# A nanobody against an ASCH domain-containing protein

The target was an ASCH domain-containing protein.

Target sequence: MEKDVLTLHLAEPWYSMIVSAEKMEEYREIKPHWIKRLTTNCEVPYDVAAETHYGEVLYRPYTQVLFVKGYPKGNKPSVEKKIVDITIGKPKKGLCPKEFLNKEYFIIKFK

Starting nanobody, numbered sequentially along the chain: DVQLQASGGGSVQAGGSLRLSCVASQNVERFRQLGWYRQVPGSQRERVALIFFEYPFYAGSVEGRFTISRDNAKNSIYLQMNNLKPEDSAVYYCRAHRSDSYWGQGTQVTVSS

The two are predicted to dock like this:
Amino acid sequence: MEKDVLTLHLAEPWYSMIVSAEKMEEYREIKPHWIKRLTTNCEVPYDVAAETHYGEVLYRPYTQVLFVKGYPKGNKPSVEKKIVDITIGKPKKGLCPKEFLNKEYFIIKFK
Amino acid sequence: DVQLQASGGGSVQAGGSLRLSCVASQNVERFRQLGWYRQVPGSQRERVALIFFEYPFYAGSVEGRFTISRDNAKNSIYLQMNNLKPEDSAVYYCRAHRSDSYWGQGTQVTVSS
Repeated sequence: MEKDVLTLHLAEPWYSMIVSAEKMEEYREIKPHWIKRLTTNCEVPYDVAAETHYGEVLYRPYTQVLFVKGYPKGNKPSVEKKIVDITIGKPKKGLCPKEFLNKEYFIIKFK
Repeated sequence: DVQLQASGGGSVQAGGSLRLSCVASQNVERFRQLGWYRQVPGSQRERVALIFFEYPFYAGSVEGRFTISRDNAKNSIYLQMNNLKPEDSAVYYCRAHRSDSYWGQGTQVTVSS
């Protein structure tokens, strides 16, 4: 099975919490950039015959997520995790900034 | 148990325009997906336009010709269809989705060459 890696940049404290396994999910806004990067069935030229129940969001088949600490030049600290699920929901308290808590986000779950 | 009532279909010559409307029994803001689908007999229903959260997307075959929109105050979803072609002939269904899907009853669009 070939790897398919989603690269995400994030800042402290979230990066260190992922390294320590204190944080096992990450959040992205539901905006055109992330809709395009994470889903296949929201871009309508694509054949949606595989959307068997008409209600499913079909996610791209990423196998890993690579977390890169900030946007530093040169060699960058990073950690790679196995993706276990991509879904939509509300972030968990303590794992995101407080302003995220009452909105829906893409949730990338990993181990 | 959301009811959707679709309307605005009809017959039109190629190159013409139609505007489809879909009135929901609840606020359309509560849904993650609002869309228009079409189906010809013997084929699977295909999505032609989608509002995902607040962002519109279109099938390539209709992009630039069709516009999906919503009016939250009227609990309504619209499909403006311009420069219609015979291959656009189908029954058009509106859809609203959050965890369950709710479908309109369909409205027929017939485009004559």

All structures and binding effects described here were computed, and none was measured.

## The aromatic face of CDR2

Once the F52G, F53I and F57I mutations were made in the binder, its binding was expected to fall far below that of the starting sequence. F52 had rested against target I30, I35, V57, I88 and F106, F53 against target I30, I88 and E104, and F57 against target I35 and C42. The variant could not be placed reliably on the target. Removing three rings probably left this largely nonpolar surface poorly covered, though the mutations could not be judged separately.

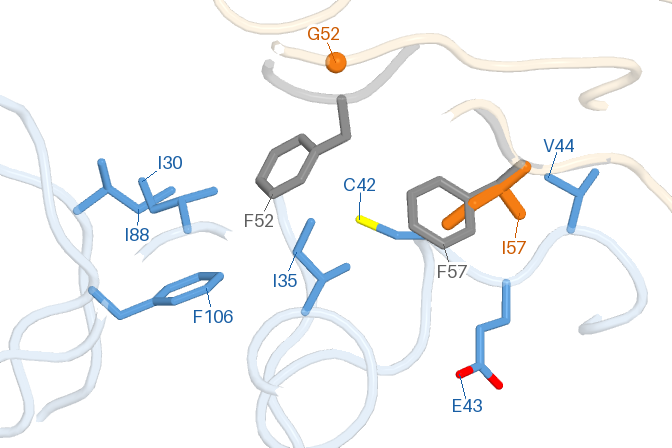
F52G and F57I laid onto the earlier pose near target I30, I35, C42 and I88, with old side chains gray, new ones orange and target residues blue. These views use one predicted model apiece and draw its polar contacts as dashes; the description keeps to bonds found in a majority of the models.

Predicted binding after Y55F, A59Y and S99R was better than that of the starting sequence. F55 kept the tyrosine's contacts with target K31, P32 and I35. Y59 traded alanine's contact with target V44 for packing and a backbone hydrogen bond at target N41, while R99 only grazed target H53, Y54 and G55.

The pose shifted: binder R98 gained a salt bridge to target E56, binder R32 left target I88, and binder F52 left both I88 and F106. No single mutation could yet be credited, and all three were carried forward as the parent sequence.

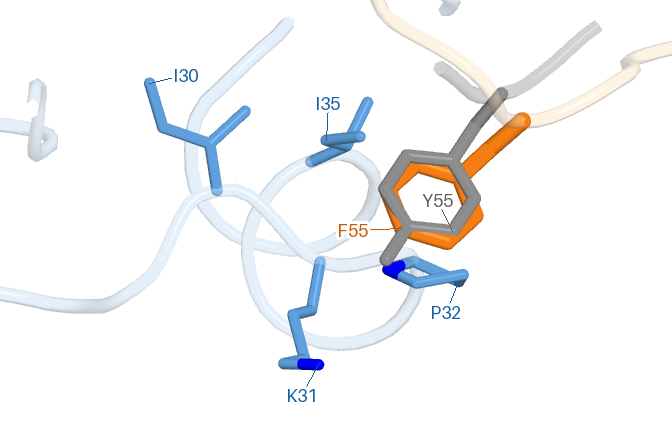
Y55F beside target I30, K31, P32 and I35.

Within the binder, the F52I, F55I and Y59W mutations sharply decreased the predicted affinity. In the parent sequence, F52 lay against target I35, C42 and V57, F55 covered target K31, P32 and I35, and Y59 bonded to target N41. No dependable binding mode emerged for the variant. Isoleucine is hydrophobic but lacks a flat face, and tryptophan is bulkier than tyrosine and has no hydroxyl, so any of the three could have spoiled the fit.

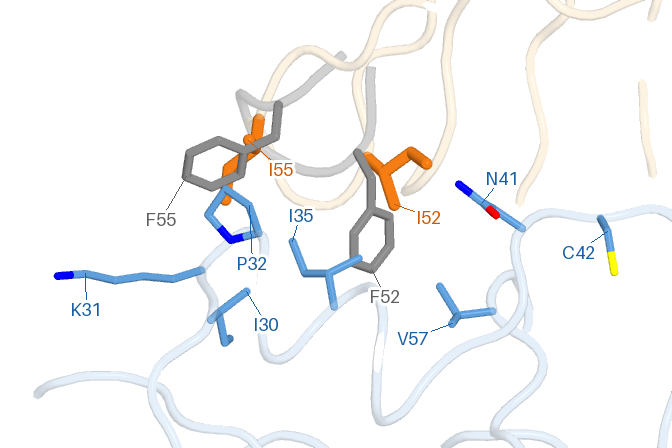
F52I and F55I among target K31, P32, I35, C42 and V57.

The effect of F53V on computed binding was strongly negative. The binder's phenylalanine had packed against target I30 and I88, and with valine the complex no longer had a well-defined arrangement. This lone mutation suggested that nonpolar character was not enough at position 53, where the side chain probably needed the reach and area of a ring.

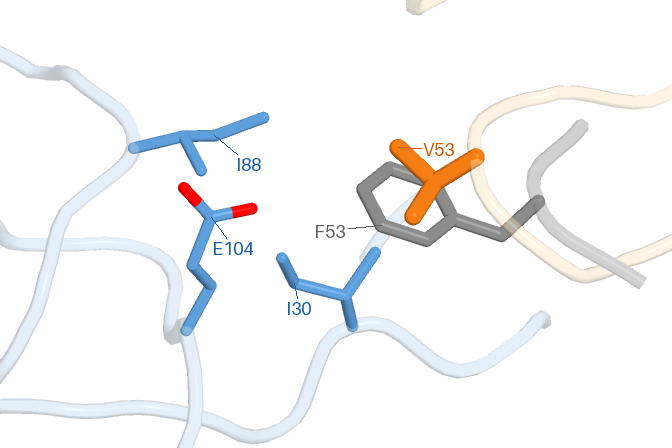
F53V near target I30, I88 and E104.

## CDR3 and its CDR2 neighbors

Once R98K was introduced, binding was expected to drop steeply relative to the parent sequence. Binder R98 had lain against target E56 and formed a salt bridge with it, whereas the lysine variant found no convincing pose. Both residues are positive, so charge alone did not account for the result. Arginine's flat guanidinium group, able to donate several hydrogen bonds, may have supplied a geometry that lysine could not.

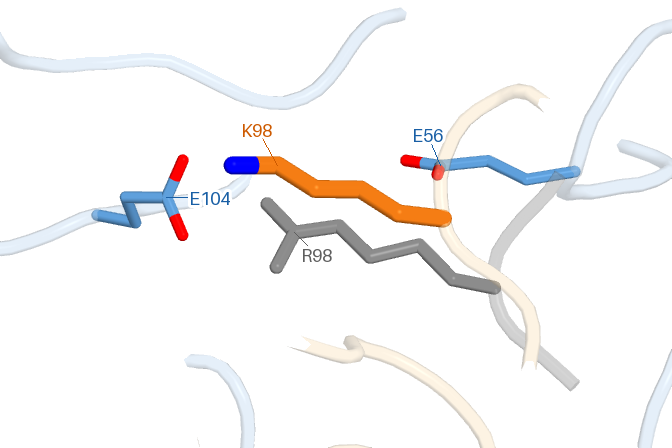
R98K near target E56 and E104.

Modelled binding after F52I, F57H and R99K was far worse than that of the parent sequence. F52 and F57 had shared target I35 and C42, with F52 also reaching target V57, while R99 had merely brushed the interface. The variant's position on the target was uncertain. Shrinking one ring and making its neighbor polar plausibly weakened their shared hydrophobic patch, although a role for R99K could not be excluded.

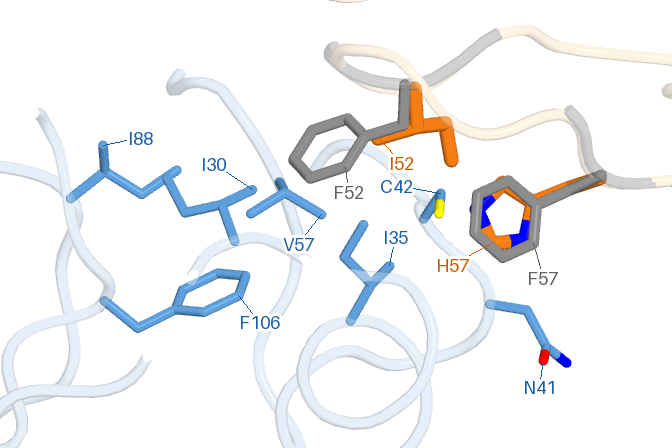
F52I and F57H laid onto the earlier pose, near target I35, C42 and V57.

The binder's L50T, F52Y and F55M mutations greatly lowered its predicted affinity and left no trustworthy pose. L50 and F52 had both contacted target C42, and F55 had covered target K31, P32 and I35. Threonine and tyrosine each brought a hydroxyl toward a mostly nonpolar surface, where burying one can be costly, and methionine replaced a rigid ring with a flexible chain. Which change mattered most was unresolved.

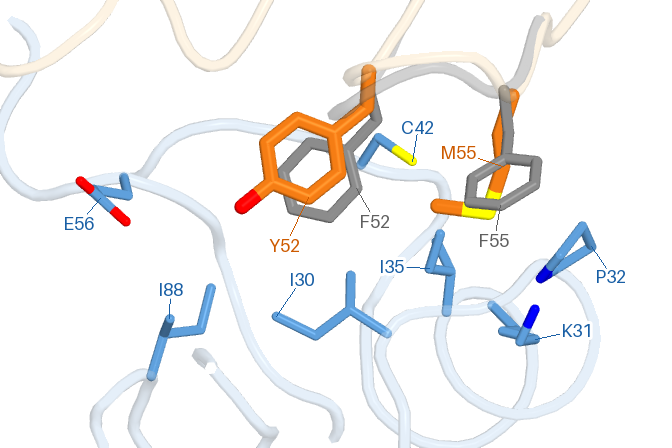
F52Y and F55M laid onto the earlier pose, near target K31, P32, I35 and C42.

The combined effect of F52M, F53H and H97M on predicted binding was heavily negative. The two phenylalanines had together covered target I30, I35, C42, V57 and I88, and H97 had touched target V44 and hydrogen-bonded to the backbone of target G55. New contacts could not be assigned with confidence. The loss of two adjacent nonpolar rings offered a likely explanation, though H97M was not tested apart from them.

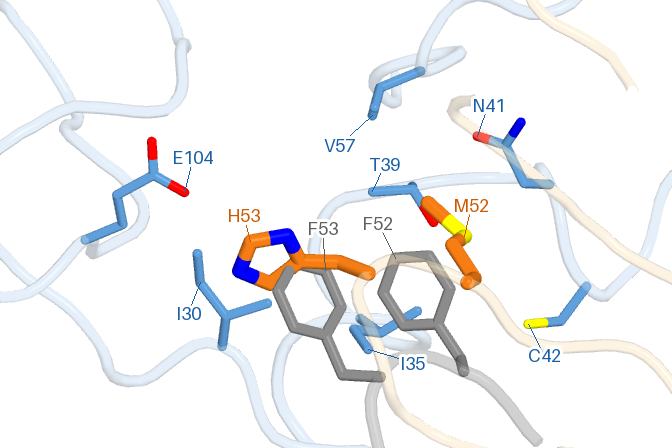
F52M and F53H near target I30, I35, C42 and V57.

## Position 32 in CDR1

With R32Y, L50A and R95D in place, binding was expected to stay about level with the parent sequence. Y32 gave up arginine's salt bridges to target E56 and E104 and settled against target V57 and I88. A50 contacted target Y54 in place of C42. D95 packed against and hydrogen-bonded to the same tyrosine, where R95 had only skimmed target V44 and H53.

In the shifted pose, binder Q33 gained contacts with target Y54 and G55, but binder R47, F52 and F55 lost theirs with target N41, C42 and K31, respectively. Gains and losses apparently balanced, and the parent sequence was retained.

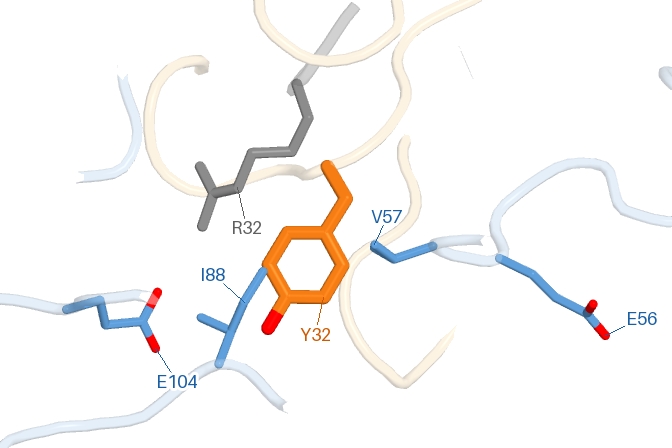
R32Y among target E56, V57, I88 and E104.

Computed binding after R32P was worse than that of the parent sequence. Proline touched target G55 but could not replace the salt bridges to target E56 and E104. Binder R47 also lost its hydrogen bond to target N41, and binder L50 and F52 parted from target C42 and V57, respectively. Since the tyrosine variant had managed without those salt bridges, proline's short reach or constrained backbone may have been part of the cost.

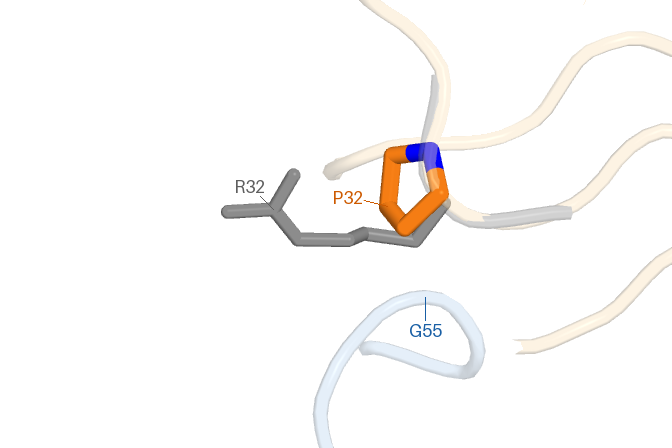
R32P near target G55, with the old binder laid onto the new pose.

## Ring positions across CDR2 and CDR3

Within the binder, F53K, H97Y and R99F caused a large decrease in predicted affinity, and no reliable complex was obtained. F53K put a charge where a ring had met target I30 and I88, a poor chemical match. H97Y enlarged a residue that had sat against target V44 and G55, and R99F removed a charge at the edge of the interface. Given the earlier sensitivity of position 53, the lysine was a plausible cause, but it was not isolated.

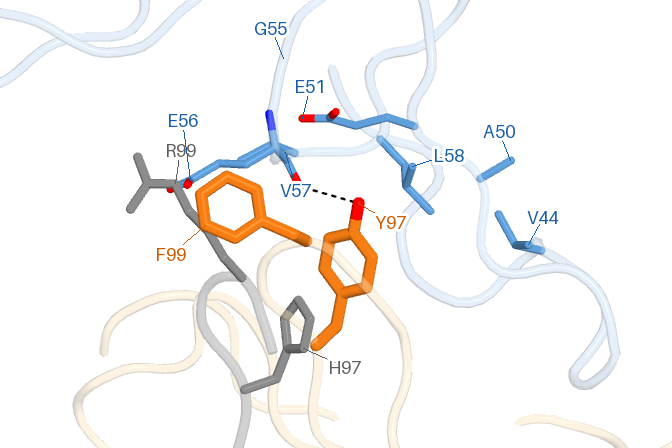
H97Y and R99F near target V44, E51, G55 and E56.

The effect of F55L on modelled binding was strongly negative. Binder F55 had spread across target K31, P32 and I35, and the leucine variant had no clear placement. Aromatic faces often stack well against proline rings, so the loss of such a pairing with target P32 was a reasonable inference. It also fitted the earlier variants carrying isoleucine or methionine here.

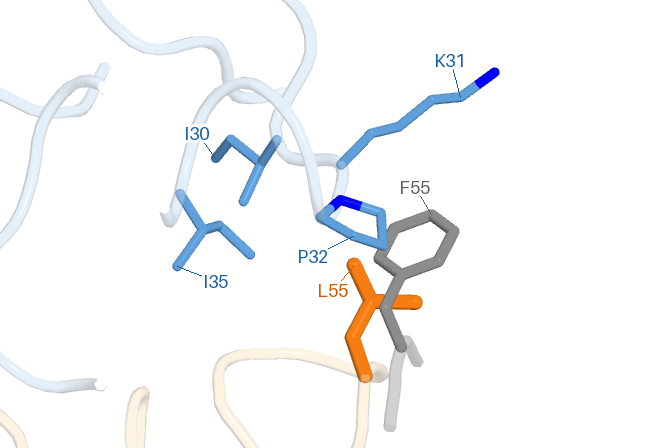
F55L beside target I30, K31, P32 and I35.

Once R32S, Y59R and R99Y were combined, binding was expected to be far weaker than that of the parent sequence. Serine removed the binder's salt bridges to target E56 and E104, arginine displaced the ring that had lain against target N41, and tyrosine altered a position only lightly in contact. Without a credible pose the cause remained open, though disturbing two separate polar contact sites at once may have been too much.

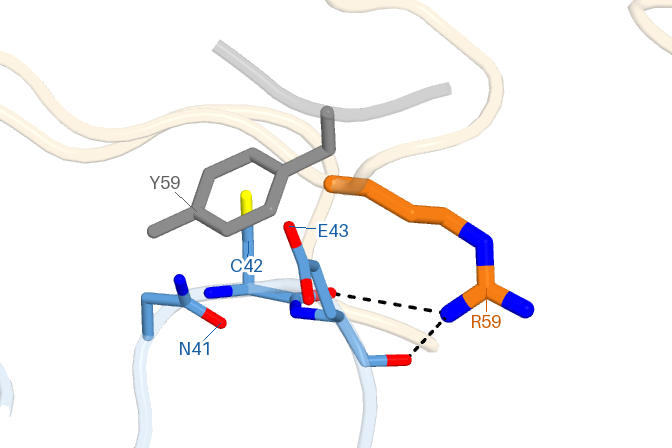
Y59R near target N41, C42 and E43.

Predicted binding after Y59A, a return to the starting residue, was far worse than that of the parent sequence. Alanine made no lasting contact, so the packing and backbone hydrogen bond at target N41 disappeared. Binder Q33 picked up a hydrogen bond to N41, but binder L50 and F52 left target C42, and binder R98 lost its salt bridge to target E56. This reversal isolated the value of Y59 and suggested that it helped seat the surrounding interface.

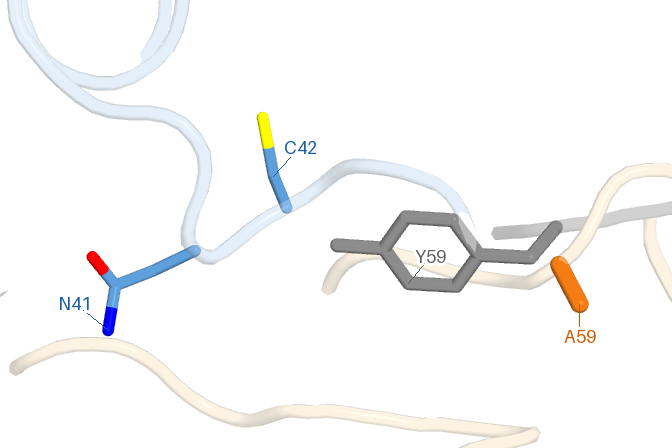
Y59A beside target N41 and C42.

## Around target residues 51 to 57

Within the binder, the H97A mutation increased the predicted affinity. Histidine had packed against target V44 and hydrogen-bonded to the backbone of target G55, whereas alanine only brushed target Y54 and G55. Other residues took up those partners: binder Y59 reached V44, and the backbone of binder R98 hydrogen-bonded to that of G55. Binder R32 lost its salt bridge to target E56 but gained packing on target V57. The smaller side chain probably allowed the two backbones to meet, and this variant became the parent sequence.

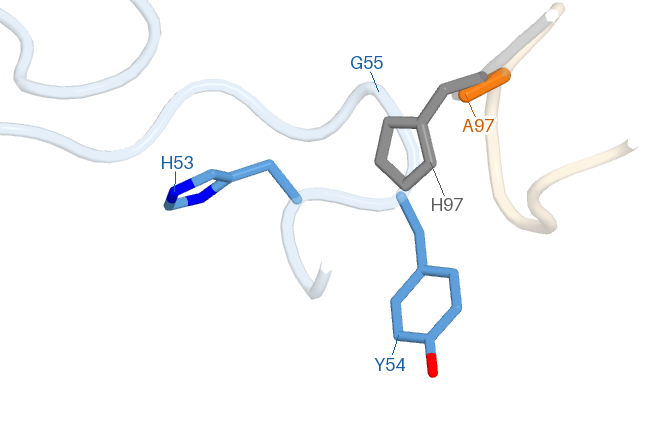
H97A near target H53, Y54 and G55, with the old binder laid onto the new pose.

The effect of R99S on computed binding was negative. R99 had no persistent target contact in the new parent sequence, and serine barely reached target T52, so direct contacts did not explain the decline. The backbone hydrogen bond between binder R98 and target G55 was lost, however. Arginine may have helped indirectly, through the shape of the loop or a longer-range attraction to the target's acidic residues.

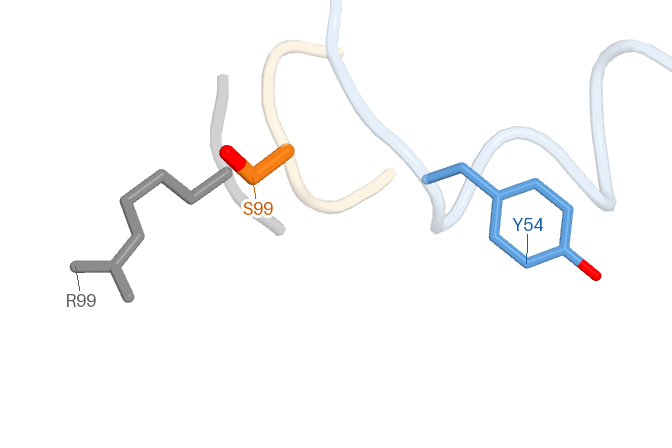
R99S near target Y54.

With R32L, binding was expected to fall far below that of the parent sequence. Arginine had packed against target V57, while leucine went to target I88, and binder F53 lost its contacts with target I35, V57 and I88. The leucine seemed to have unseated this important ring. Contact with I88 was unlikely to be harmful in itself, since Y32 had made it in a variant with level predicted binding.

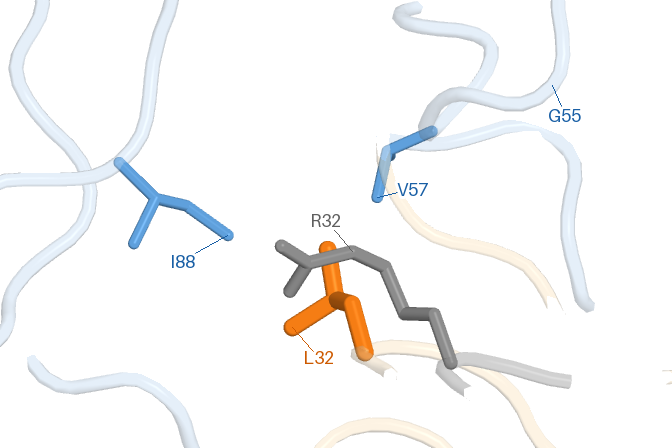
R32L among target G55, V57 and I88.

Modelled binding after R95V, R98N and D100R was worse than that of the parent sequence. Binder R95 had by now engaged target E51 through packing, a salt bridge and a hydrogen bond to its backbone, and valine kept none of these. N98 lost the backbone bond to target G55 and only grazed target E56, while position 100 made no steady contact with either residue in place. Binder F52 and Y59 also slipped from target C42 and V44, respectively. The lost polar contacts were a likely cause, though their shares could not be separated.

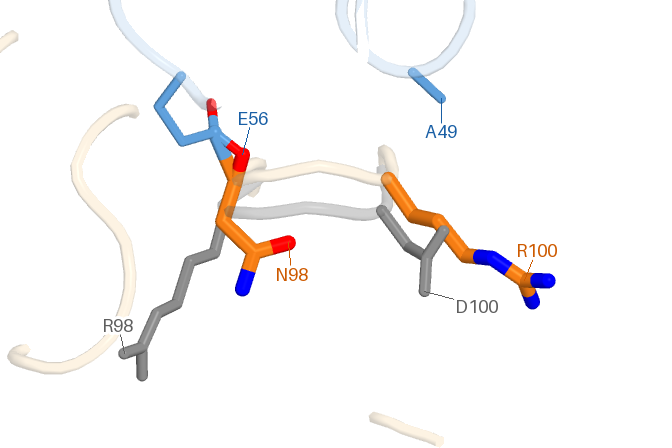
R98N and D100R near target A49 and E56, with the old binder laid onto the new pose.

The binder's F55Y, A97F and S101A mutations greatly decreased its predicted affinity. Y55 kept the contacts with target K31, P32 and I35, and position 101 remained out of steady contact. F97 packed against target T52 and G55, but three interactions that had arrived with H97A vanished: binder R32 with target V57, binder Y59 with target V44, and the backbone bond from binder R98 to target G55. That pattern pointed to bulk at position 97, without proving it.

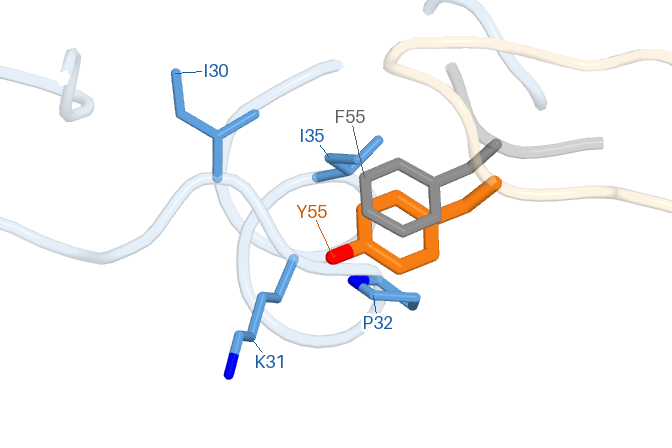
F55Y beside target I30, K31, P32 and I35.

## What the target wants from a binder

The best design carried Y55F, A59Y, H97A and S99R. Its predicted binding was far better than that of the starting nanobody, and its modelled interface was of moderate confidence.

Final sequence: DVQLQASGGGSVQAGGSLRLSCVASQNVERFRQLGWYRQVPGSQRERVALIFFEFPFYYGSVEGRFTISRDNAKNSIYLQMNNLKPEDSAVYYCRAARRDSYWGQGTQVTVSS

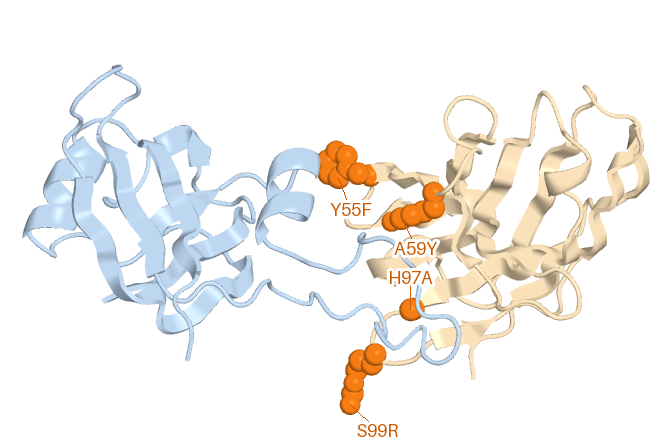
The final complex, with the target pale blue, the binder pale orange and the side chains that differ from the start as orange spheres.

Above all, the predictions favored an aromatic CDR2. In the final model, binder F52, F53, F55 and F57 converged on target I35. F52 extended to target N41, C42 and V57, F53 to target I30, V57, I88 and F106, F55 to target K31 and P32, and F57 to target P32, K36 and C42. Single mutations supported the need for rings at 53 and 55, while the evidence for 52 and 57 came only from combinations. Tyrosine was favored at binder position 59, where it finally packed against target C42 and V44 and hydrogen-bonded to the C42 backbone.

Around that core, binder Y37, R47 and R95 formed polar contacts with target E51, although a variant lacking R95 had held level in another pose. The predictions preferred a small residue at binder position 97, apparently leaving room for the backbone of R98 to meet target G55. They also favored arginine over lysine at 98, over serine at 99, and over proline or leucine at 32.

The changes to avoid, by these predictions, were aliphatic or polar replacements for the CDR2 rings, alanine at 59, bulk at 97, and residues at 32 that unseated the neighboring phenylalanines.